A binder for this transcriptional regulator from Pseudomonadota faces a largely helical surface where acidic and basic side chains lie beside nonpolar ones. It must cover that mixture while compensating any polar group it takes out of water. The binder here is a nanobody. All structures and outcomes below are computed predictions, plausible but untested by experiment.

Target sequence: MMEVKAVIRPSKLPALRTALMETPGFPGMTVAKVEGCSAPSKTSKANIKDELTDYSAKVRVEIICNDEVAEVLMDRIVTVCQTGQVGDGVVWCTPVPKAFFIAKSTA

Starting nanobody: QLQLVESGGGLVQAGGSMRLSCAASGTGQIIDMGWHRQAPGKQRELVAKISIFHTYYDDSVKGRFTISRDNTKNTVYLQMNSLKVEDTAVYYCAAEVFSDGISDYWGQGTQVTVSS

Co-folded model of the target and the binder:
């Protein structure tokens, strides 16, 4: 199994939910309200406003899924959540050797 | 609304090469783009597809066809090498697009004919 994770803009969560609910094999997701801080880029080195503000609000998304679904989910997360601006976030995945959906029968 | 326009088809001898292009224009966020083909009397089949994290090829074209995408122009290319008579088909560009939900868009097709 795989864990797909993302940090995204809060304004993108409704659209992302719509896209993922239409994705075959989407098992559901956990979301958390978090704060993020982007590292300065070449173009933002003179952007003192970004350095003077506290962390910005973000949403963290976590999805435990089958291996074959992970890349489809990552494609949809990037496509739906991107604006082309600094602060769009990040998506990544990691192998999960053991996972169990708690509602499934163990009998 | 998205429009897809294919170009680059035509007649080629077996063993030859051809490059197809598909340009997307309009609204919506493109999730993936790819190529399907339909030979006479056969069903349309997926040939190749490209997204940010995934590239797919049908087994019949692996090692001979290469899909690539220019995101700055929303254009996908299919480089077809070592062409065979059985590659003869109408080739359709397709895109999976998000707007209010996920929808598929299709081009009108371009004929590829491989002569022996």
């Amino acid at each position: 199994m795989m864990e797909v994770k993302a940090v995204i803009r809060p304004s993108k969560l409704p659209a992302l939910r719509t896209a993922l609910m239409e994705t075959p094999g989407f098992p559901g997701m956990t979301v958390a309200k978090v704060e993020g801080c982007s590292a300065p880029s070449k173009t933002s080195k003179a952007n003192i406003k970004d350095e003077l503000t506290d962390y910005s609000a973000k949403v963290r998304v976590e999805i435990i899924c089958n291996d074959e679904v992970a890349e489809v989910l990552m494609d949809r997360i990037v496509t739906v959540c991107q604006t082309g601006q600094v602060g769009d976030g990040v998506v990544w995945c990691t192998p999960v050797p053991k996972a169990f959906f708690i509602a499934k029968s163990t009998a | 609304q998205l429009q897809l326009v294919e170009s680059g088809g035509g007649l080629v001898q077996a063993g030859g090469s051809m490059r197809l292009s598909c340009a997307a224009s309009g609204t919506g966020q493109i999730i993936d783009m790819g190529w399907h083909r339909q030979a006479p009397g056969k069903q349309r089949e997926l040939v190749a597809k490209i997204s940010i994290f995934h590239t797919y090829y049908d087994d019949s074209v692996k090692g001979r066809f290469t899909i690539s995408r220019d995101n700055t122009k929303n254009t996908v290319y299919l480089q077809m090498n070592s062409l065979k008579v059985e590659d003869t088909a109408v080739y359709y560009c397709a895109a999976e697009v998000f707007s209010d939900g996920i929808s598929d868009y299709w081009g009108q097709g371009t004929q590829v004919t491989v002569s022996s």

Numbering is sequential along each chain. At the start, the nanobody's CDR1 loop meets target R76 and T79, CDR2 gathers around target D75, and CDR3 reaches from target R76 to the helix bearing A15 through E22. Each variant is compared with the working design, the best so far.

## Variant 1: E96Y

Predicted binding strength for E96Y is far lower than for the starting design. In CDR3, E96 forms a salt bridge with target R76. Tyrosine replaces that charge with a bulky neutral ring, which may be why no reliable bound arrangement emerges. E96 stays.

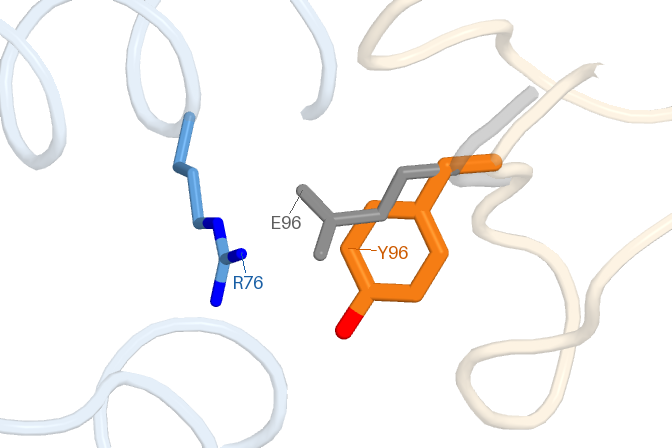
E96Y beside target R76, with the old side chain gray, the new one orange and target residues blue. The close-ups each come from a single predicted structure, whose polar contacts are dashed; the discussion ignores those that don't recur across predictions.

## Variant 2: Q29L and S51H

The binding outlook for Q29L with S51H is predicted to be strongly negative. Q29 in CDR1 hydrogen-bonds to the backbone of target T79, and S51 in CDR2 to target D75. Leucine cannot make the first bond, and histidine may fit the second poorly. The complex becomes uncertain, neither change can be blamed alone, and both are dropped.

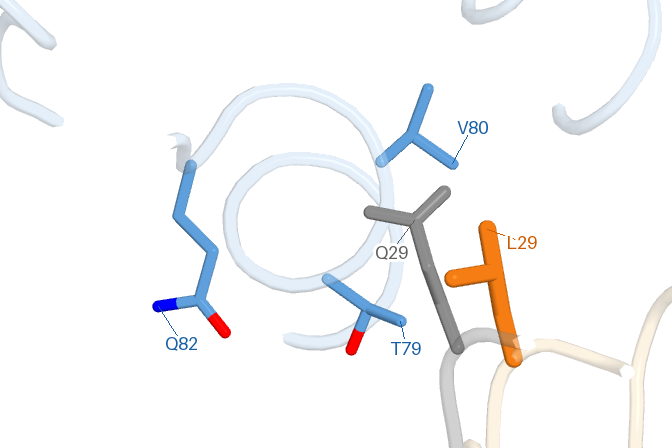
Q29L with target T79, V80 and Q82.

## Variant 3: D100G

With D100G, predicted binding goes up. This CDR3 position only grazes target T18 before and after, and binder Q29 loses its packing against target T79, so contacts do not explain the gain. Glycine may ease the loop's turn, or removing a negative charge may help. G100 is carried forward.

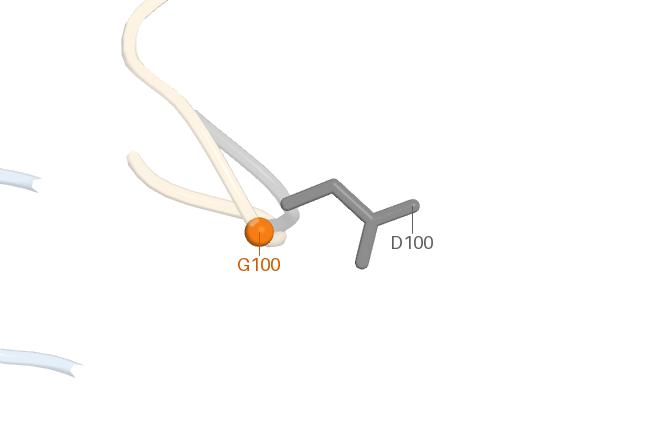
D100G, with no target residue close enough to be drawn.

## Variant 4: G101R

Modelled binding for G101R seems stronger than for the working design. The CDR3 glycine lightly brushes target T18 and E22, while arginine brushes only E22. No salt bridge appears, but longer-range attraction to that glutamate could contribute. R101 joins the working design.

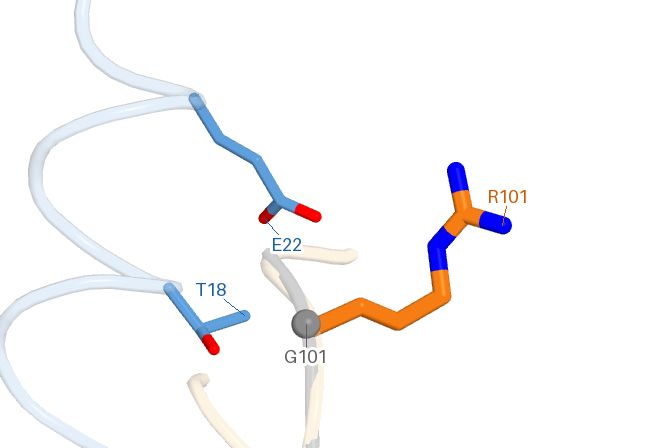
G101R near target T18 and E22.

## Variant 5: G100Q

For G100Q, the computed binding outlook is negative. Glutamine makes the same glancing contact with target T18 as glycine. Since neutral glutamine and acidic aspartate both trail glycine, backbone freedom seems a better explanation than charge alone. G100 remains.

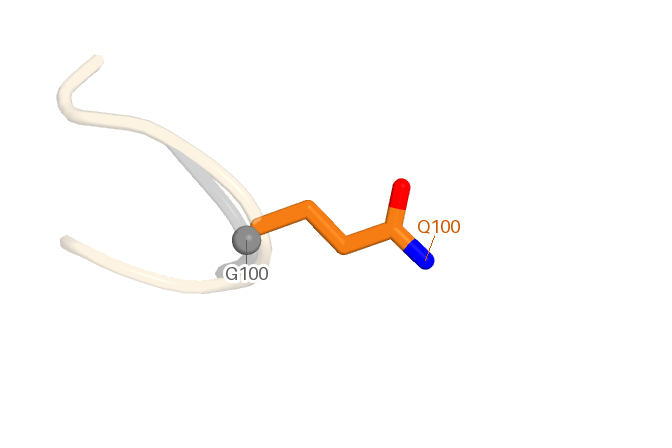
G100Q, with no target residue within drawing distance.

## Variant 6: S51N

With S51N, expected binding falls sharply. Serine's hydroxyl hydrogen-bonds to target D75, whereas the asparagine variant finds no dependable placement. An amide can also donate hydrogen bonds, so serine's short reach and geometry probably matter beyond its polarity. S51 is retained.

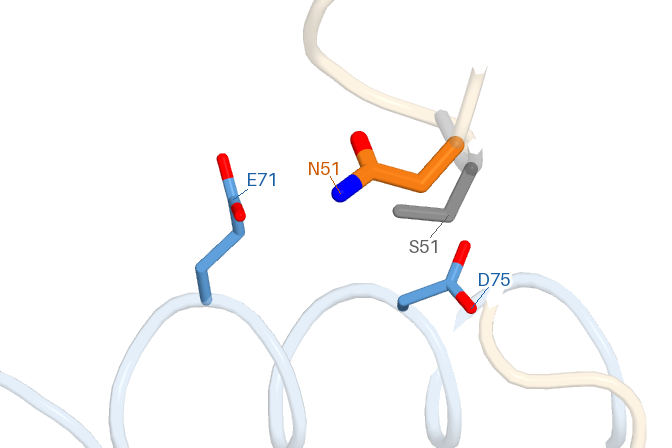
S51N with target E71 and D75.

## Variant 7: S51Y and F53V

Predicted binding for S51Y with F53V is far weaker than for the working design. In CDR2, F53 rests against target E71, M74, D75, V78 and V91. Valine would cover less of this patch, while tyrosine may crowd the spot where S51 meets target D75. No convincing complex forms in the model, the two effects cannot be separated, and neither change is kept.

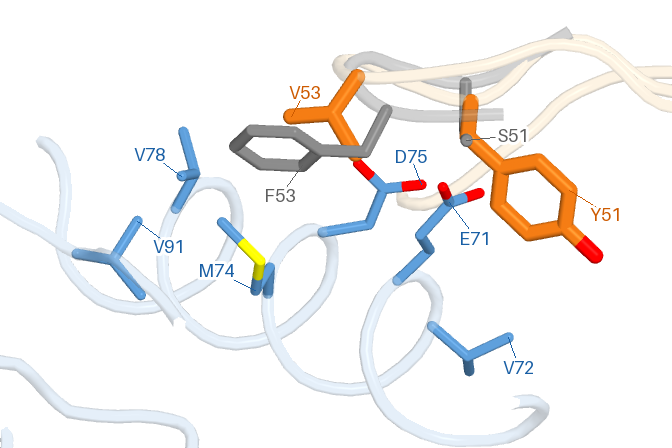
F53V and S51Y with target E71, V72, M74, D75, V78 and V91.

## Variant 8: S51R

The modelled binding outlook for S51R is negative. Arginine lies against target D75 without serine's hydrogen bond, and binder F53 loses contact with target V91. The penalty is smaller than with asparagine, perhaps because positive charge partly compensates in this acidic neighborhood. Serine stays.

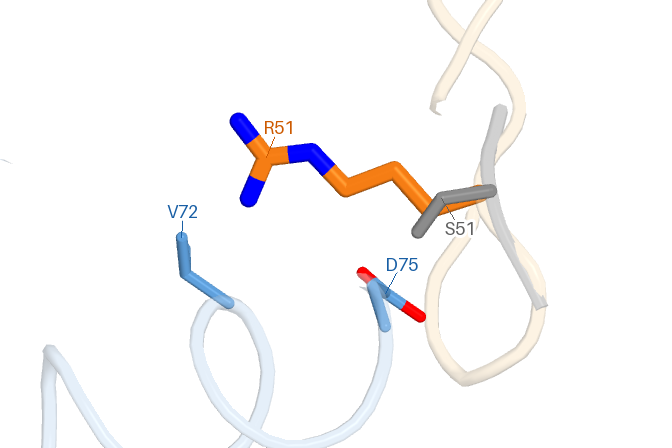
S51R beside target V72 and D75.

## Variant 9: E96R

With E96R, computed binding drops steeply. The change puts a positive charge where glutamate paired with target R76. Attraction presumably turns into repulsion, and the nanobody can no longer be placed with confidence. E96 is kept.

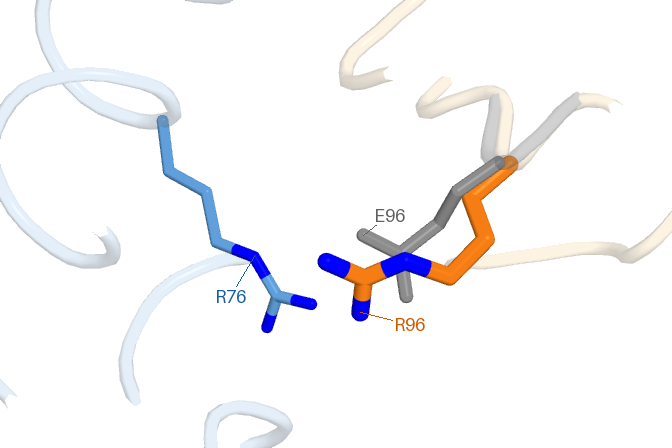
E96R laid onto the earlier design's pose, beside target R76.

## Variant 10: Q29I

Binding strength for Q29I is predicted to be far below that of the working design. Isoleucine still touches target T79 but cannot hydrogen-bond to its backbone, and binder I31 loses its own contact with that threonine. Nonpolar contact apparently cannot replace the amide's directional bond. Q29 remains.

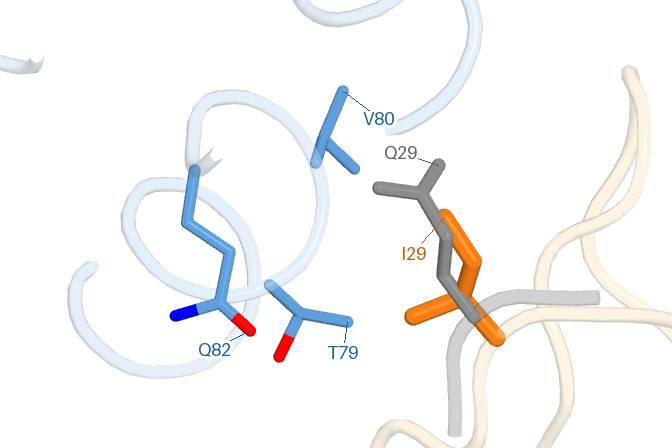
Q29I with target T79, V80 and Q82.

## Variant 11: F53R

For F53R, the predicted binding outlook is strongly negative. Arginine forms salt bridges with target E71 and D75 and a hydrogen bond to the E71 backbone, while binder I31 gains contact with D75. However, the ring's contact with target V91 disappears, as does the backbone hydrogen bond from binder I52 to target D75. The new ion pairs seem not to repay these losses, and F53 stays.

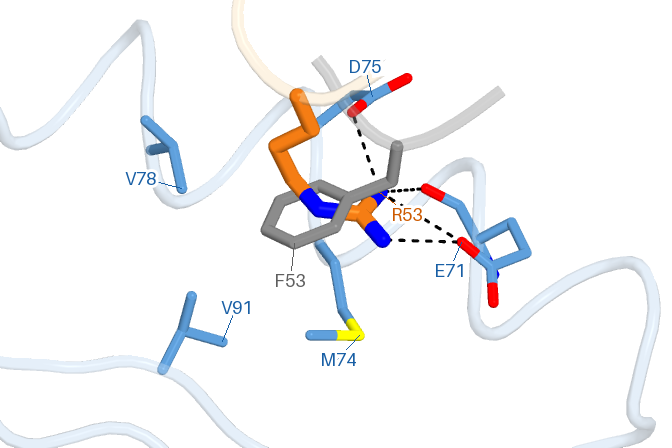
F53R among target E71, M74, D75, V78 and V91.

## Variant 12: I52F and G100S

With I52F and G100S together, modelled binding goes down. In CDR2, F52 preserves the backbone hydrogen bond to target D75 and the contact with V78, while S100 still skims target T18. The contacts offer no explanation. Losing glycine would fit the earlier results, but the ring may also cost something. Both changes are dropped.

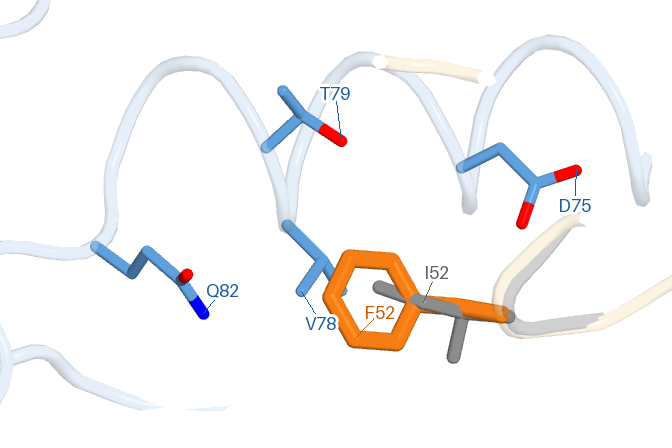
I52F with target D75, V78, T79 and Q82.

## Variant 13: I102D

Computed binding for I102D is much weaker than for the working design. In CDR3, I102 nestles against target A19, E22 and R76, and its backbone hydrogen-bonds to E22. Aspartate removes nonpolar surface and would bring like charge toward that glutamate, plausibly explaining why no trustworthy arrangement results. I102 is retained.

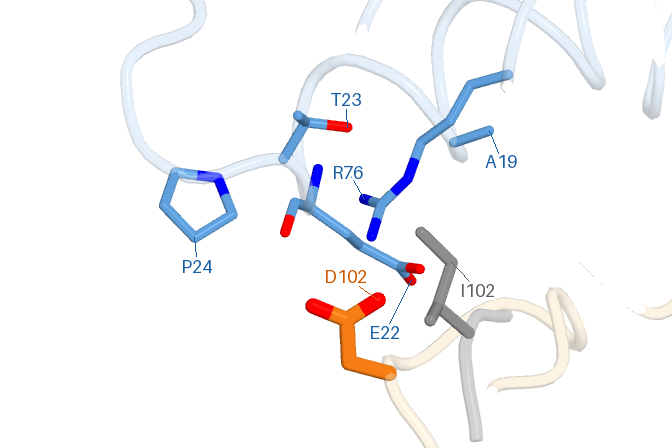
I102D with target A19, E22, T23, P24 and R76.

## Variant 14: F53N

The expected binding outlook for F53N is strongly negative. A small polar amide replaces the ring that covers target M74, V78 and V91, and the complex becomes uncertain. Together with the arginine result, this suggests that the patch needs nonpolar bulk. F53 remains.

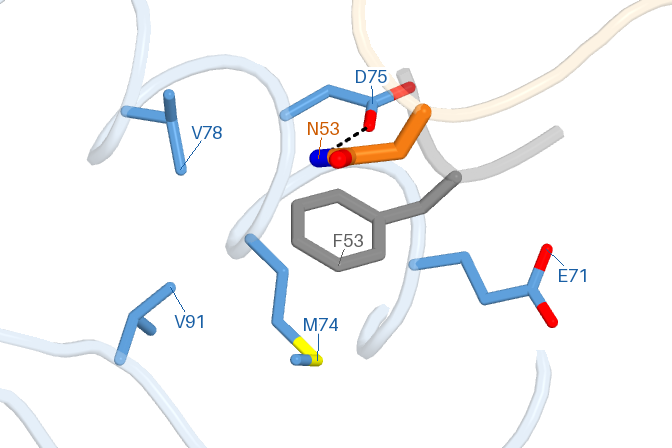
F53N among target E71, M74, D75, V78 and V91.

## Variant 15: H54K and E96M

With H54K and E96M, predicted binding declines. In CDR2, lysine touches target E71 but lacks histidine's hydrogen bond to it. Methionine gives up the salt bridge and scarcely reaches target R76. Either loss could matter, and the contacts do not explain why the decline is milder than with E96Y. Neither change is kept.

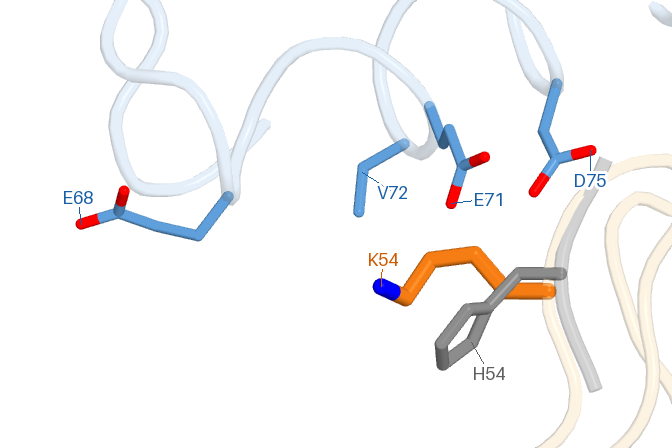
H54K with target E68, E71, V72 and D75.

## Variant 16: I31F and H54R

Modelled binding for I31F with H54R seems stronger than for the working design. In CDR1, F31 keeps isoleucine's contacts with target R76 and T79 and adds V80, which binder F98 relinquishes. R54 trades the hydrogen bond to target E71 for a salt bridge with D75 and lies along E71 and V72, although it nears the like charge of target R76. Broader packing, the ion pair or both may explain the gain. Both changes are carried forward.

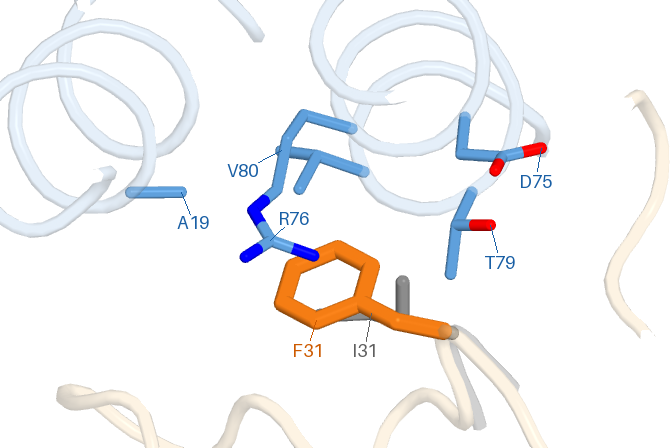
I31F with target A19, D75, R76, T79 and V80.

## What the target asks of a binder

The best design combines I31F, H54R, D100G and G101R. Its interface is confidently modelled, and it is predicted to bind far better than the start.

Final nanobody: QLQLVESGGGLVQAGGSMRLSCAASGTGQIFDMGWHRQAPGKQRELVAKISIFRTYYDDSVKGRFTISRDNTKNTVYLQMNSLKVEDTAVYYCAAEVFSGRISDYWGQGTQVTVSS

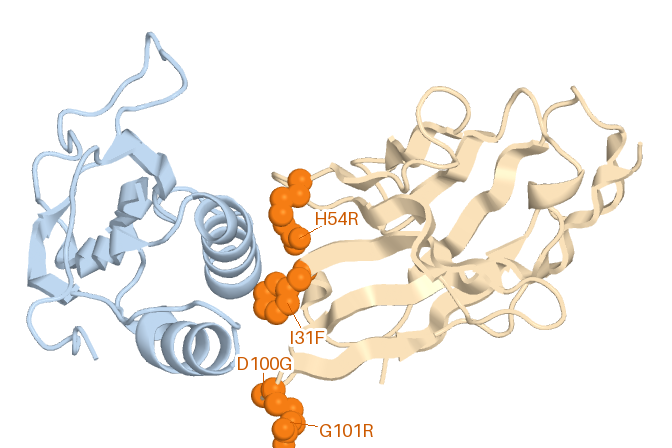
The whole final complex, with the target pale blue, the binder pale orange and side chains that differ from the start as orange spheres.

The predictions favor precise polar partners on the binder: glutamine at 29 for the backbone of target T79 and V80, a small hydroxyl at 51 for target D75, and a carboxylate at 96 for target R76. They also favor nonpolar bulk, with phenylalanine at 53 over target M74, V78 and V91, and isoleucine at 102 against target E22 and R76. Backbone hydrogen bonds from binder I52 and F53 to target D75 complete this core.

Around it, the predictions prefer flexible glycine at binder position 100, arginine at 101 near target E22, and F31 with R54, a pair tested only together. They disfavor removing the charge at 96 or reversing it, enlarging S51, making position 29 nonpolar, and placing polar or charged side chains at 53 or 102, even when new salt bridges appear.